Biochemist: Our target is a DUF1828 domain-containing protein from Anaerobutyricum hallii, and our binder is a nanobody. The site is awkward: a strand offers its backbone for pairing, but beside it greasy side chains sit among lysines and aspartates. A binder has to bury the grease without leaving those charges unanswered. These are the two chains, each numbered straight along the sequence shown.
Target: MRLEGETVLFTDDGYTLNPLYMTGLQLAPAQKKALDSILRQYGVTLNGNALETKSSIETFAQRKHLFLQAIMRVDAFLSDVCLMT
Starting nanobody: QVQLQESGGGLEQAGDSLRLSCAASGLGFSRYDYGWFRQAPGKEREFVAYINGGGFFKYYTNSVKGRFTISRDNAKNTVYLQMNSLKPEDTAVYYCARLSSGRDGYDEEYYDYWGQGTQVTVSS

In silico complex, binder last:
Amino acid sequence: MRLEGETVLFTDDGYTLNPLYMTGLQLAPAQKKALDSILRQYGVTLNGNALETKSSIETFAQRKHLFLQAIMRVDAFLSDVCLMT
Amino acid sequence: QVQLQESGGGLEQAGDSLRLSCAASGLGFSRYDYGWFRQAPGKEREFVAYINGGGFFKYYTNSVKGRFTISRDNAKNTVYLQMNSLKPEDTAVYYCARLSSGRDGYDEEYYDYWGQGTQVTVSS
Repeated sequence: MRLEGETVLFTDDGYTLNPLYMTGLQLAPAQKKALDSILRQYGVTLNGNALETKSSIETFAQRKHLFLQAIMRVDAFLSDVCLMT
Repeated sequence: QVQLQESGGGLEQAGDSLRLSCAASGLGFSRYDYGWFRQAPGKEREFVAYINGGGFFKYYTNSVKGRFTISRDNAKNTVYLQMNSLKPEDTAVYYCARLSSGRDGYDEEYYDYWGQGTQVTVSS
């Protein structure tokens, strides 16, 4: 079996950050840095509003778990931002 | 019992867009994950895209990233595959399938219900 170079793209298609844009809430510079730090910790990138990460088939289960954890961390971060306002 | 019916296939030119629909019958649509697979002539069926029950977690095979989008409408019990920037290598029969609970969606062996398929043909 040859799977070298094959990847899978995990994405939320912007689901997680969408409430931020729908309410018009803007992040302060420190909050933007905190969000960036969270995403880097989980190896997640932004494509517009979409959270994304790549995985090989070999790392699929581990990357899936980390990606879902990142979504939960970003949700918690957004809840904290709403409480500060 | 669950029945899946794909529609929206057809003949397109390279660069065109096409949206496939998969209508699901039966109860509990929103609790299930769905996937799209495709099979080109003379090839094995391959994974294309997956969406979880909540619609917030998706994954795609690399060859379609940035071009295809899977989505769902739980009010209509329907799964979609939006196919943009079509290429001749996208020519295949496309199948919608429902994933068995708790399984990874890239492996076709874990899907318990399948549609009949819809043909997509892309000419250069």
How does the starting design meet the site?

Structural biologist: Mostly with CDR2 and the framework just after it. Binder K58, Y60 and N62 pair backbone to backbone with target T11, L9 and T7. F57 covers F10, K64, F67 and L68, while F56 lies against Y15. From CDR3, D104 and Y106 reach F60, and D104 also forms a salt bridge with K64. The structures and all effects on binding are presumably sensible guesses by a structure prediction model; nobody has measured them.

Biochemist: Take G105Q first, in CDR3. What does a longer, polar side chain do there?

Structural biologist: G105 has no steady contact with the target, though its neighbor D104 holds K64. Predicted affinity is much lower for this mutant, so the baseline stays the starting design. The model finds no reliable placement for Q105, so there are no contacts from which to draw a reason.

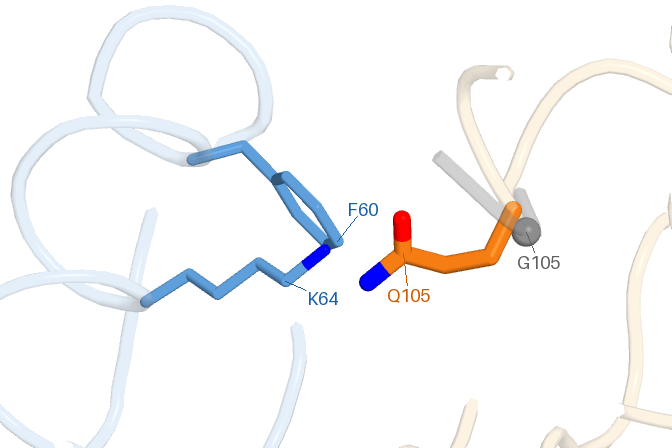
G105Q laid onto the earlier design's pose, with the old side chain in gray, the new one in orange and target residues F60 and K64 in blue. Only one of the repeated predictions is pictured each time, with dashes for its possible hydrogen bonds; some don't hold up in repeat predictions, and the text doesn't count them.

Biochemist: Next is F57M+K58Y+G105Q, which changes two CDR2 neighbors along with the CDR3 glycine.

Structural biologist: F57 covers F10, K64, F67 and L68. K58 pairs with T11 through its backbone and makes a salt bridge with D13. G105 touches nothing steadily. The triple mutant is expected to reduce affinity greatly, and the baseline is unchanged. None of the three new side chains gets a dependable position. G105Q alone does similar harm, so the other two changes can't be judged here.

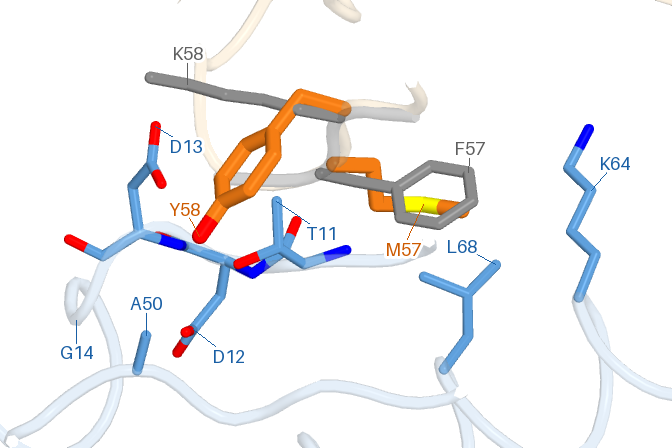
F57M and K58Y laid onto the earlier design's pose, near target residues T11, D12, D13, K64 and L68.

Biochemist: And K58Y+Y59I+Y110N? That trades the D13 salt bridge for an aromatic ring, and makes position 59 aliphatic.

Structural biologist: Y59 starts out against F10 and F60, and Y110, in CDR3, has no steady contact. Predicted affinity is much higher, and this mutant becomes the baseline. Y58 keeps the backbone bond to T11 and now lies against T11, D12 and D13. I59 touches V8 as well as F10 and F60. The broader contact at both positions may help, but the three changes came together, and N110 still touches nothing steadily.

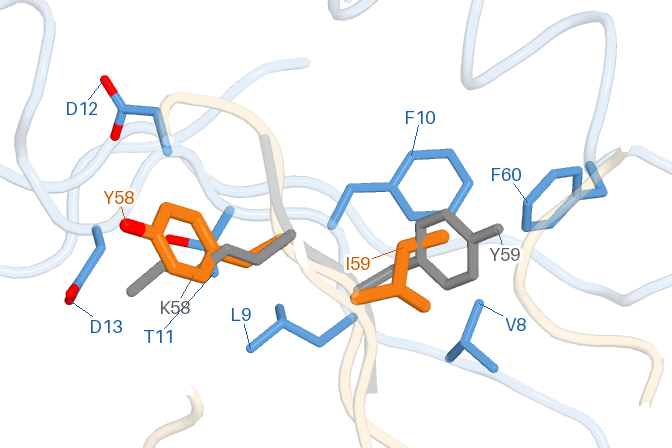
K58Y and Y59I, near target residues V8, F10, T11, D12, D13 and F60.

Biochemist: Now F57M alone on this new baseline. Can a flexible thioether stand in for the ring?

Structural biologist: F57 is over F10, K64, F67 and L68. Predicted affinity is essentially unchanged, so the mutant isn't carried forward. M57 reaches the same four residues, and binder F47 gains contact with V8. Both side chains are large and nonpolar, which probably explains the tie.

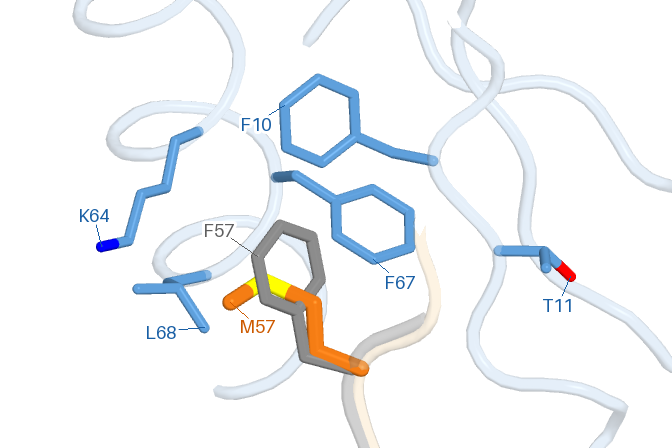
F57M, near target residues F10, T11, K64, F67 and L68.

Biochemist: What about G55K, at the tip of CDR2?

Structural biologist: G55 only grazes Y15. The change is expected to enhance affinity, and K55 joins the baseline. The lysine makes no more than light contact with D12 and Y15. Its positive charge near the negative D12 may be what helps, though such slight contact leaves that uncertain.

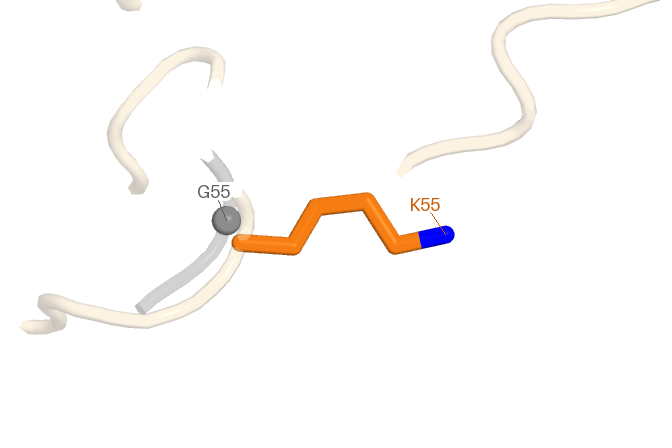
G55K, with no target residue close enough to be drawn.

Biochemist: Let's repeat F57M, now with K55 present.

Structural biologist: F57 still covers the same four residues. This time predicted affinity is lower, and the baseline keeps F57. M57 holds K64, F67 and L68 but loses F10. Around it, Y50 picks up K64 and K55 moves against L68, while D104 loses its salt bridge with K64 and Y60 its contact with L9. Losing the ring's contact with F10 may contribute, but so much shifts that no single cause stands out.

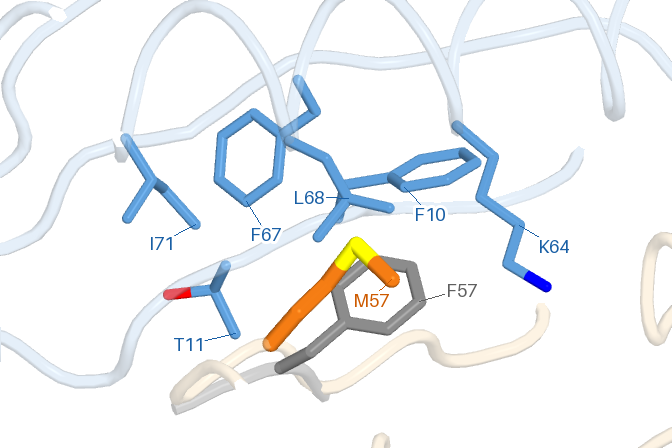
F57M, near target residues F10, K64, F67, L68 and I71.

Biochemist: D104S removes a charge from CDR3. What was that charge doing?

Structural biologist: D104 lies against F60 and forms the salt bridge with K64. The mutant is expected to reduce affinity severely, so D104 stays. The model can't place S104 with any certainty. Serine is short and uncharged, so it can't replace the salt bridge, which is the likeliest reason.

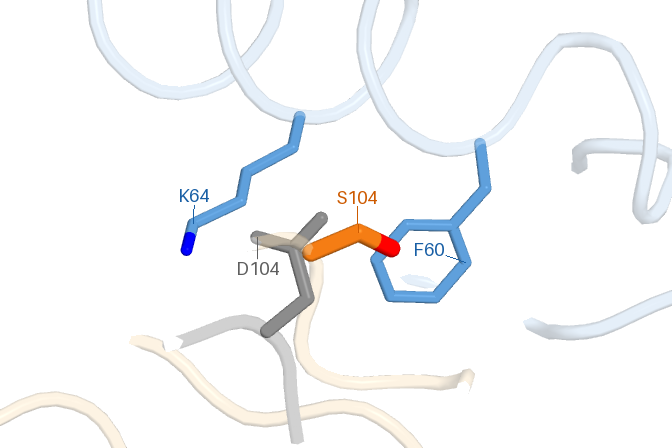
D104S, near target residues F60 and K64.

Biochemist: I59Y puts the original tyrosine back, leaving the rest of the baseline alone.

Structural biologist: I59 sits against V8, F10 and F60. Predicted affinity is much lower, and I59 is kept. Y59 touches the same three residues, while Y60 loses L9. The contacts hardly account for so large a drop. One possibility is that tyrosine's polar hydroxyl suits this greasy spot less well than a purely aliphatic side chain.

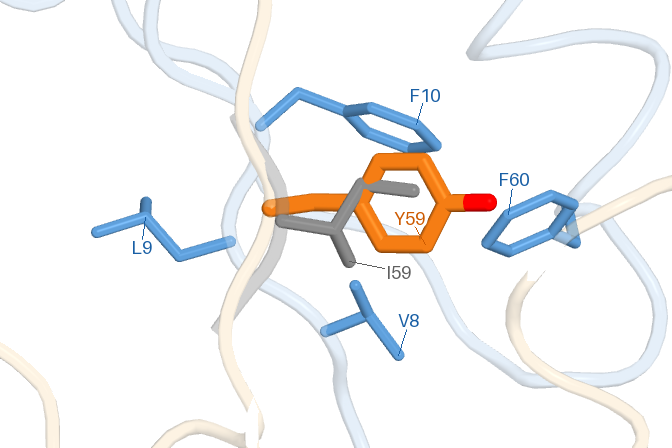
I59Y, near target residues V8, L9, F10 and F60.

Biochemist: With D12 and D13 so close, Y58R looks like an obvious charge match.

Structural biologist: Y58 bonds to T11 through its backbone and covers T11, D12 and D13. Even so, the arginine mutant has much lower predicted affinity, and the baseline holds. R58 has no trustworthy placement, so any charge pairing remains hypothetical. Losing the aromatic ring is a plausible reason.

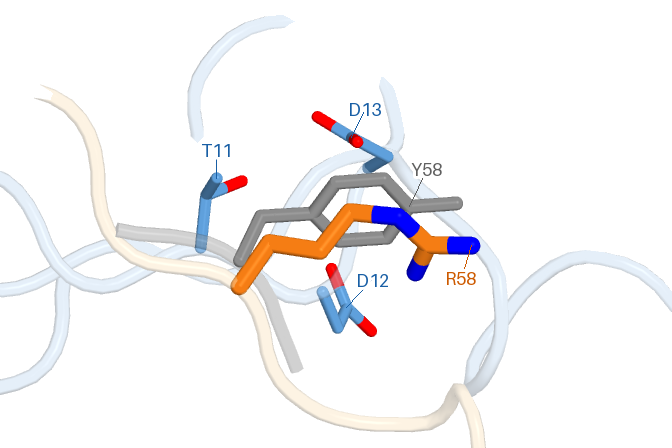
Y58R, near target residues T11, D12 and D13.

Biochemist: K55I swaps the charge at the CDR2 tip for a greasy side chain.

Structural biologist: K55 lightly touches D12 and Y15. The change is expected to reduce affinity by a wide margin, so K55 remains. I55 turns up beside L68 instead, with slight contact. F47 gains V8, and Y60 loses L9. Isoleucine can't offer D12 a positive charge, which may matter here.

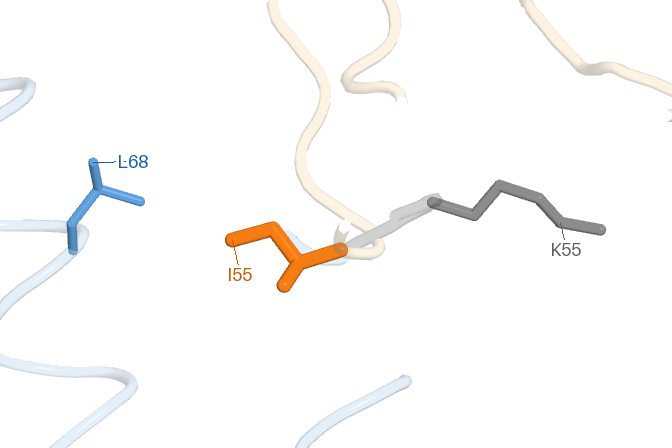
K55I, with the old binder laid onto the new pose, near target residue L68.

Biochemist: Y58K restores the starting lysine. Does its salt bridge come back?

Structural biologist: Y58 is the side chain covering T11, D12 and D13. Predicted affinity is far lower with lysine, and the baseline keeps Y58. The salt bridge with D13 does return, and so does the backbone bond to T11. What goes missing is side-chain packing on T11 and D12, so the aromatic surface probably outweighs the charge pair.

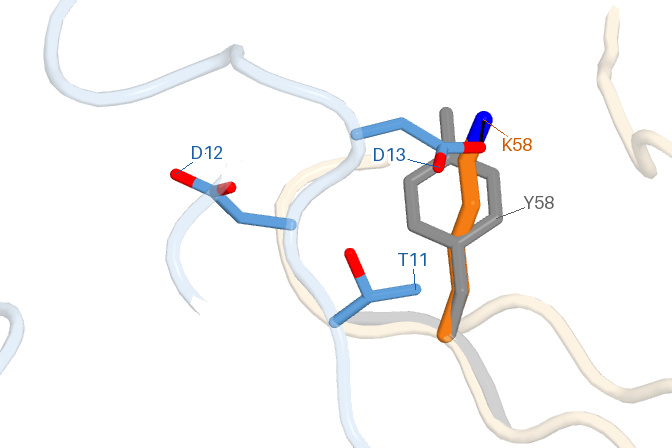
Y58K, near target residues T11, D12 and D13.

Biochemist: Y58H keeps a ring, but a smaller and more polar one.

Structural biologist: It replaces the same contacts with T11, D12 and D13. The histidine mutant is expected to reduce affinity strongly, so Y58 stays. H58 keeps the backbone bond, touches T11 and D13, and hydrogen-bonds to D13, but it loses D12. Y60 also bonds to D13, while N62 drops its backbone bond to T7. The smaller ring covers less, and the weakened strand pairing may add to the cost.

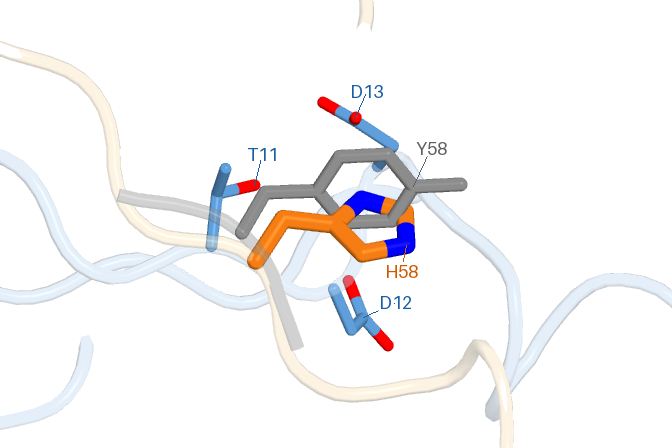
Y58H, near target residues T11, D12 and D13.

Biochemist: Now G105Q again, this time on a baseline carrying K55, Y58, I59 and N110.

Structural biologist: G105 still has no steady contact. Here predicted affinity is higher, and Q105 enters the baseline. It lies against F60 and hydrogen-bonds to K64, while the backbone of G102 also bonds to K64. D104 gives up its salt bridge and its packing on F60. Glutamine's polar, uncharged end can satisfy K64 while the rest of the side chain covers F60. Why the same change fails on the starting design isn't clear from the contacts.

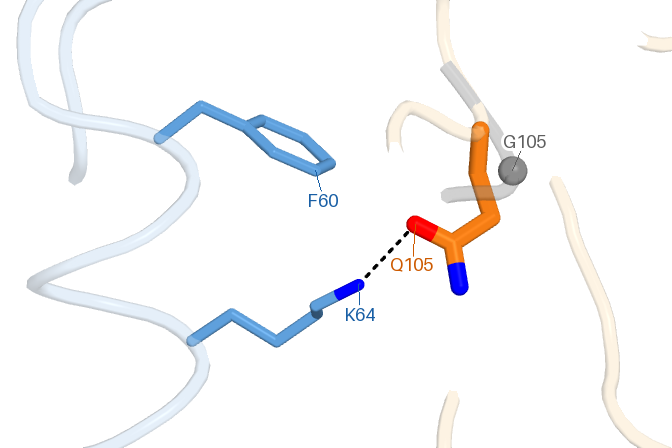
G105Q, near target residues F60 and K64.

Biochemist: F56L trims an aromatic side chain to an aliphatic one in CDR2.

Structural biologist: F56 lies against Y15. Predicted affinity is lower, so F56 is retained. L56 still touches Y15, so the contact list shows no loss. Leucine has no ring to set against the tyrosine, which is a reasonable guess at the cause.

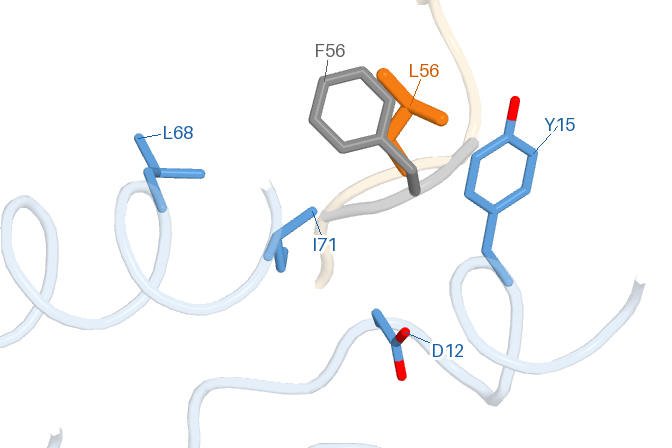
F56L, near target residues D12, Y15, L68 and I71.

Biochemist: K55L+D104E+Q105V changes the CDR2 tip and two CDR3 neighbors at once.

Structural biologist: K55 now only brushes Y15, D104 only brushes F60, and Q105 covers F60 and bonds to K64. The triple mutant has much lower predicted affinity, leaving the baseline as it was. L55 shifts to light contact with L68, and E104 still grazes F60. V105 keeps F60, but the bonds to K64 from positions 105 and 102 are both gone. Leaving K64 without those partners is a likely cost, though the three changes can't be separated.

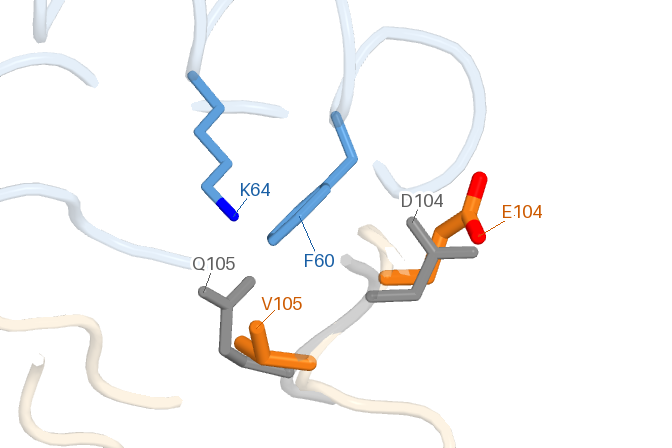
Q105V and D104E, near target residues F60 and K64.

Biochemist: Finally, G54N+Y58V+I59V, all within CDR2.

Structural biologist: G54 grazes Y15, Y58 covers T11, D12 and D13, and I59 fills the space by V8, F10 and F60. This mutant is expected to reduce affinity greatly, and it isn't adopted. N54 still grazes Y15. V58 keeps its backbone bond and T11 but loses both aspartates, and V59 loses F60. Smaller side chains covering less surface may explain it, with the blame shared among three changes.

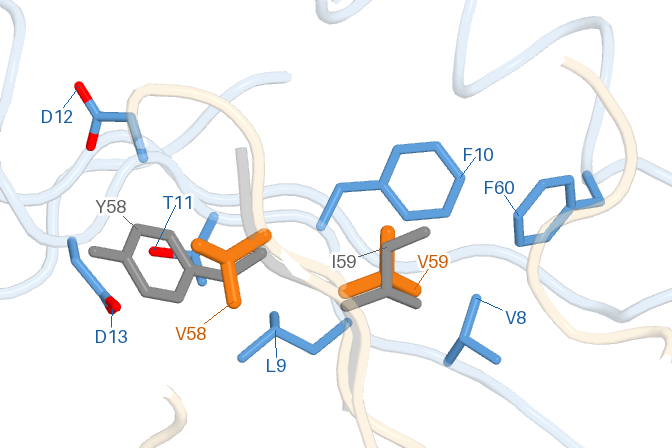
Y58V and I59V, near target residues V8, F10, T11, D12, D13 and F60.

Biochemist: So which design is the overall best?

Structural biologist: The baseline with G55K, K58Y, Y59I, G105Q and Y110N. Its predicted affinity is much higher than the starting design's.
Final nanobody: QVQLQESGGGLEQAGDSLRLSCAASGLGFSRYDYGWFRQAPGKEREFVAYINGGKFFYIYTNSVKGRFTISRDNAKNTVYLQMNSLKPEDTAVYYCARLSSGRDQYDEENYDYWGQGTQVTVSS

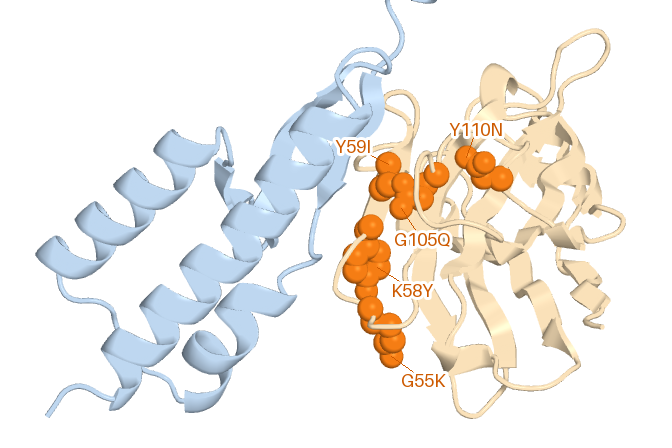
The whole final complex, with the target in pale blue, the binder in pale orange and the side chains that differ from the start as orange spheres.

Biochemist: What, then, does this target want from a binder?

Structural biologist: The predictions favor a CDR2 strand paired with target T7, L9 and T11, carrying the right side chains. Position 58 wants tyrosine: lysine, arginine and histidine each fall well short, even beside two aspartates. Position 59 wants isoleucine against V8, F10 and F60; tyrosine is much worse, and valine fails only in company. Position 57 needs a large nonpolar side chain, with phenylalanine the safer choice because methionine's result depends on the background. Phenylalanine is also preferred at 56, facing Y15.

Biochemist: And the charged spots?

Structural biologist: Lysine is favored at 55, near D12, and isoleucine there is costly. K64 wants a polar or acidic partner from CDR3. D104 fills that role before Q105 arrives, and Q105 takes it over afterward. Glutamine at 105 helps only in the later background, so it should be retested whenever its surroundings change. Avoid giving up aromatic surface at 58 just to gain a salt bridge, and avoid leaving K64 unpartnered. Two questions stay open: what N110 contributes by itself, and whether K65, which sits near the like-charged K54, could be improved.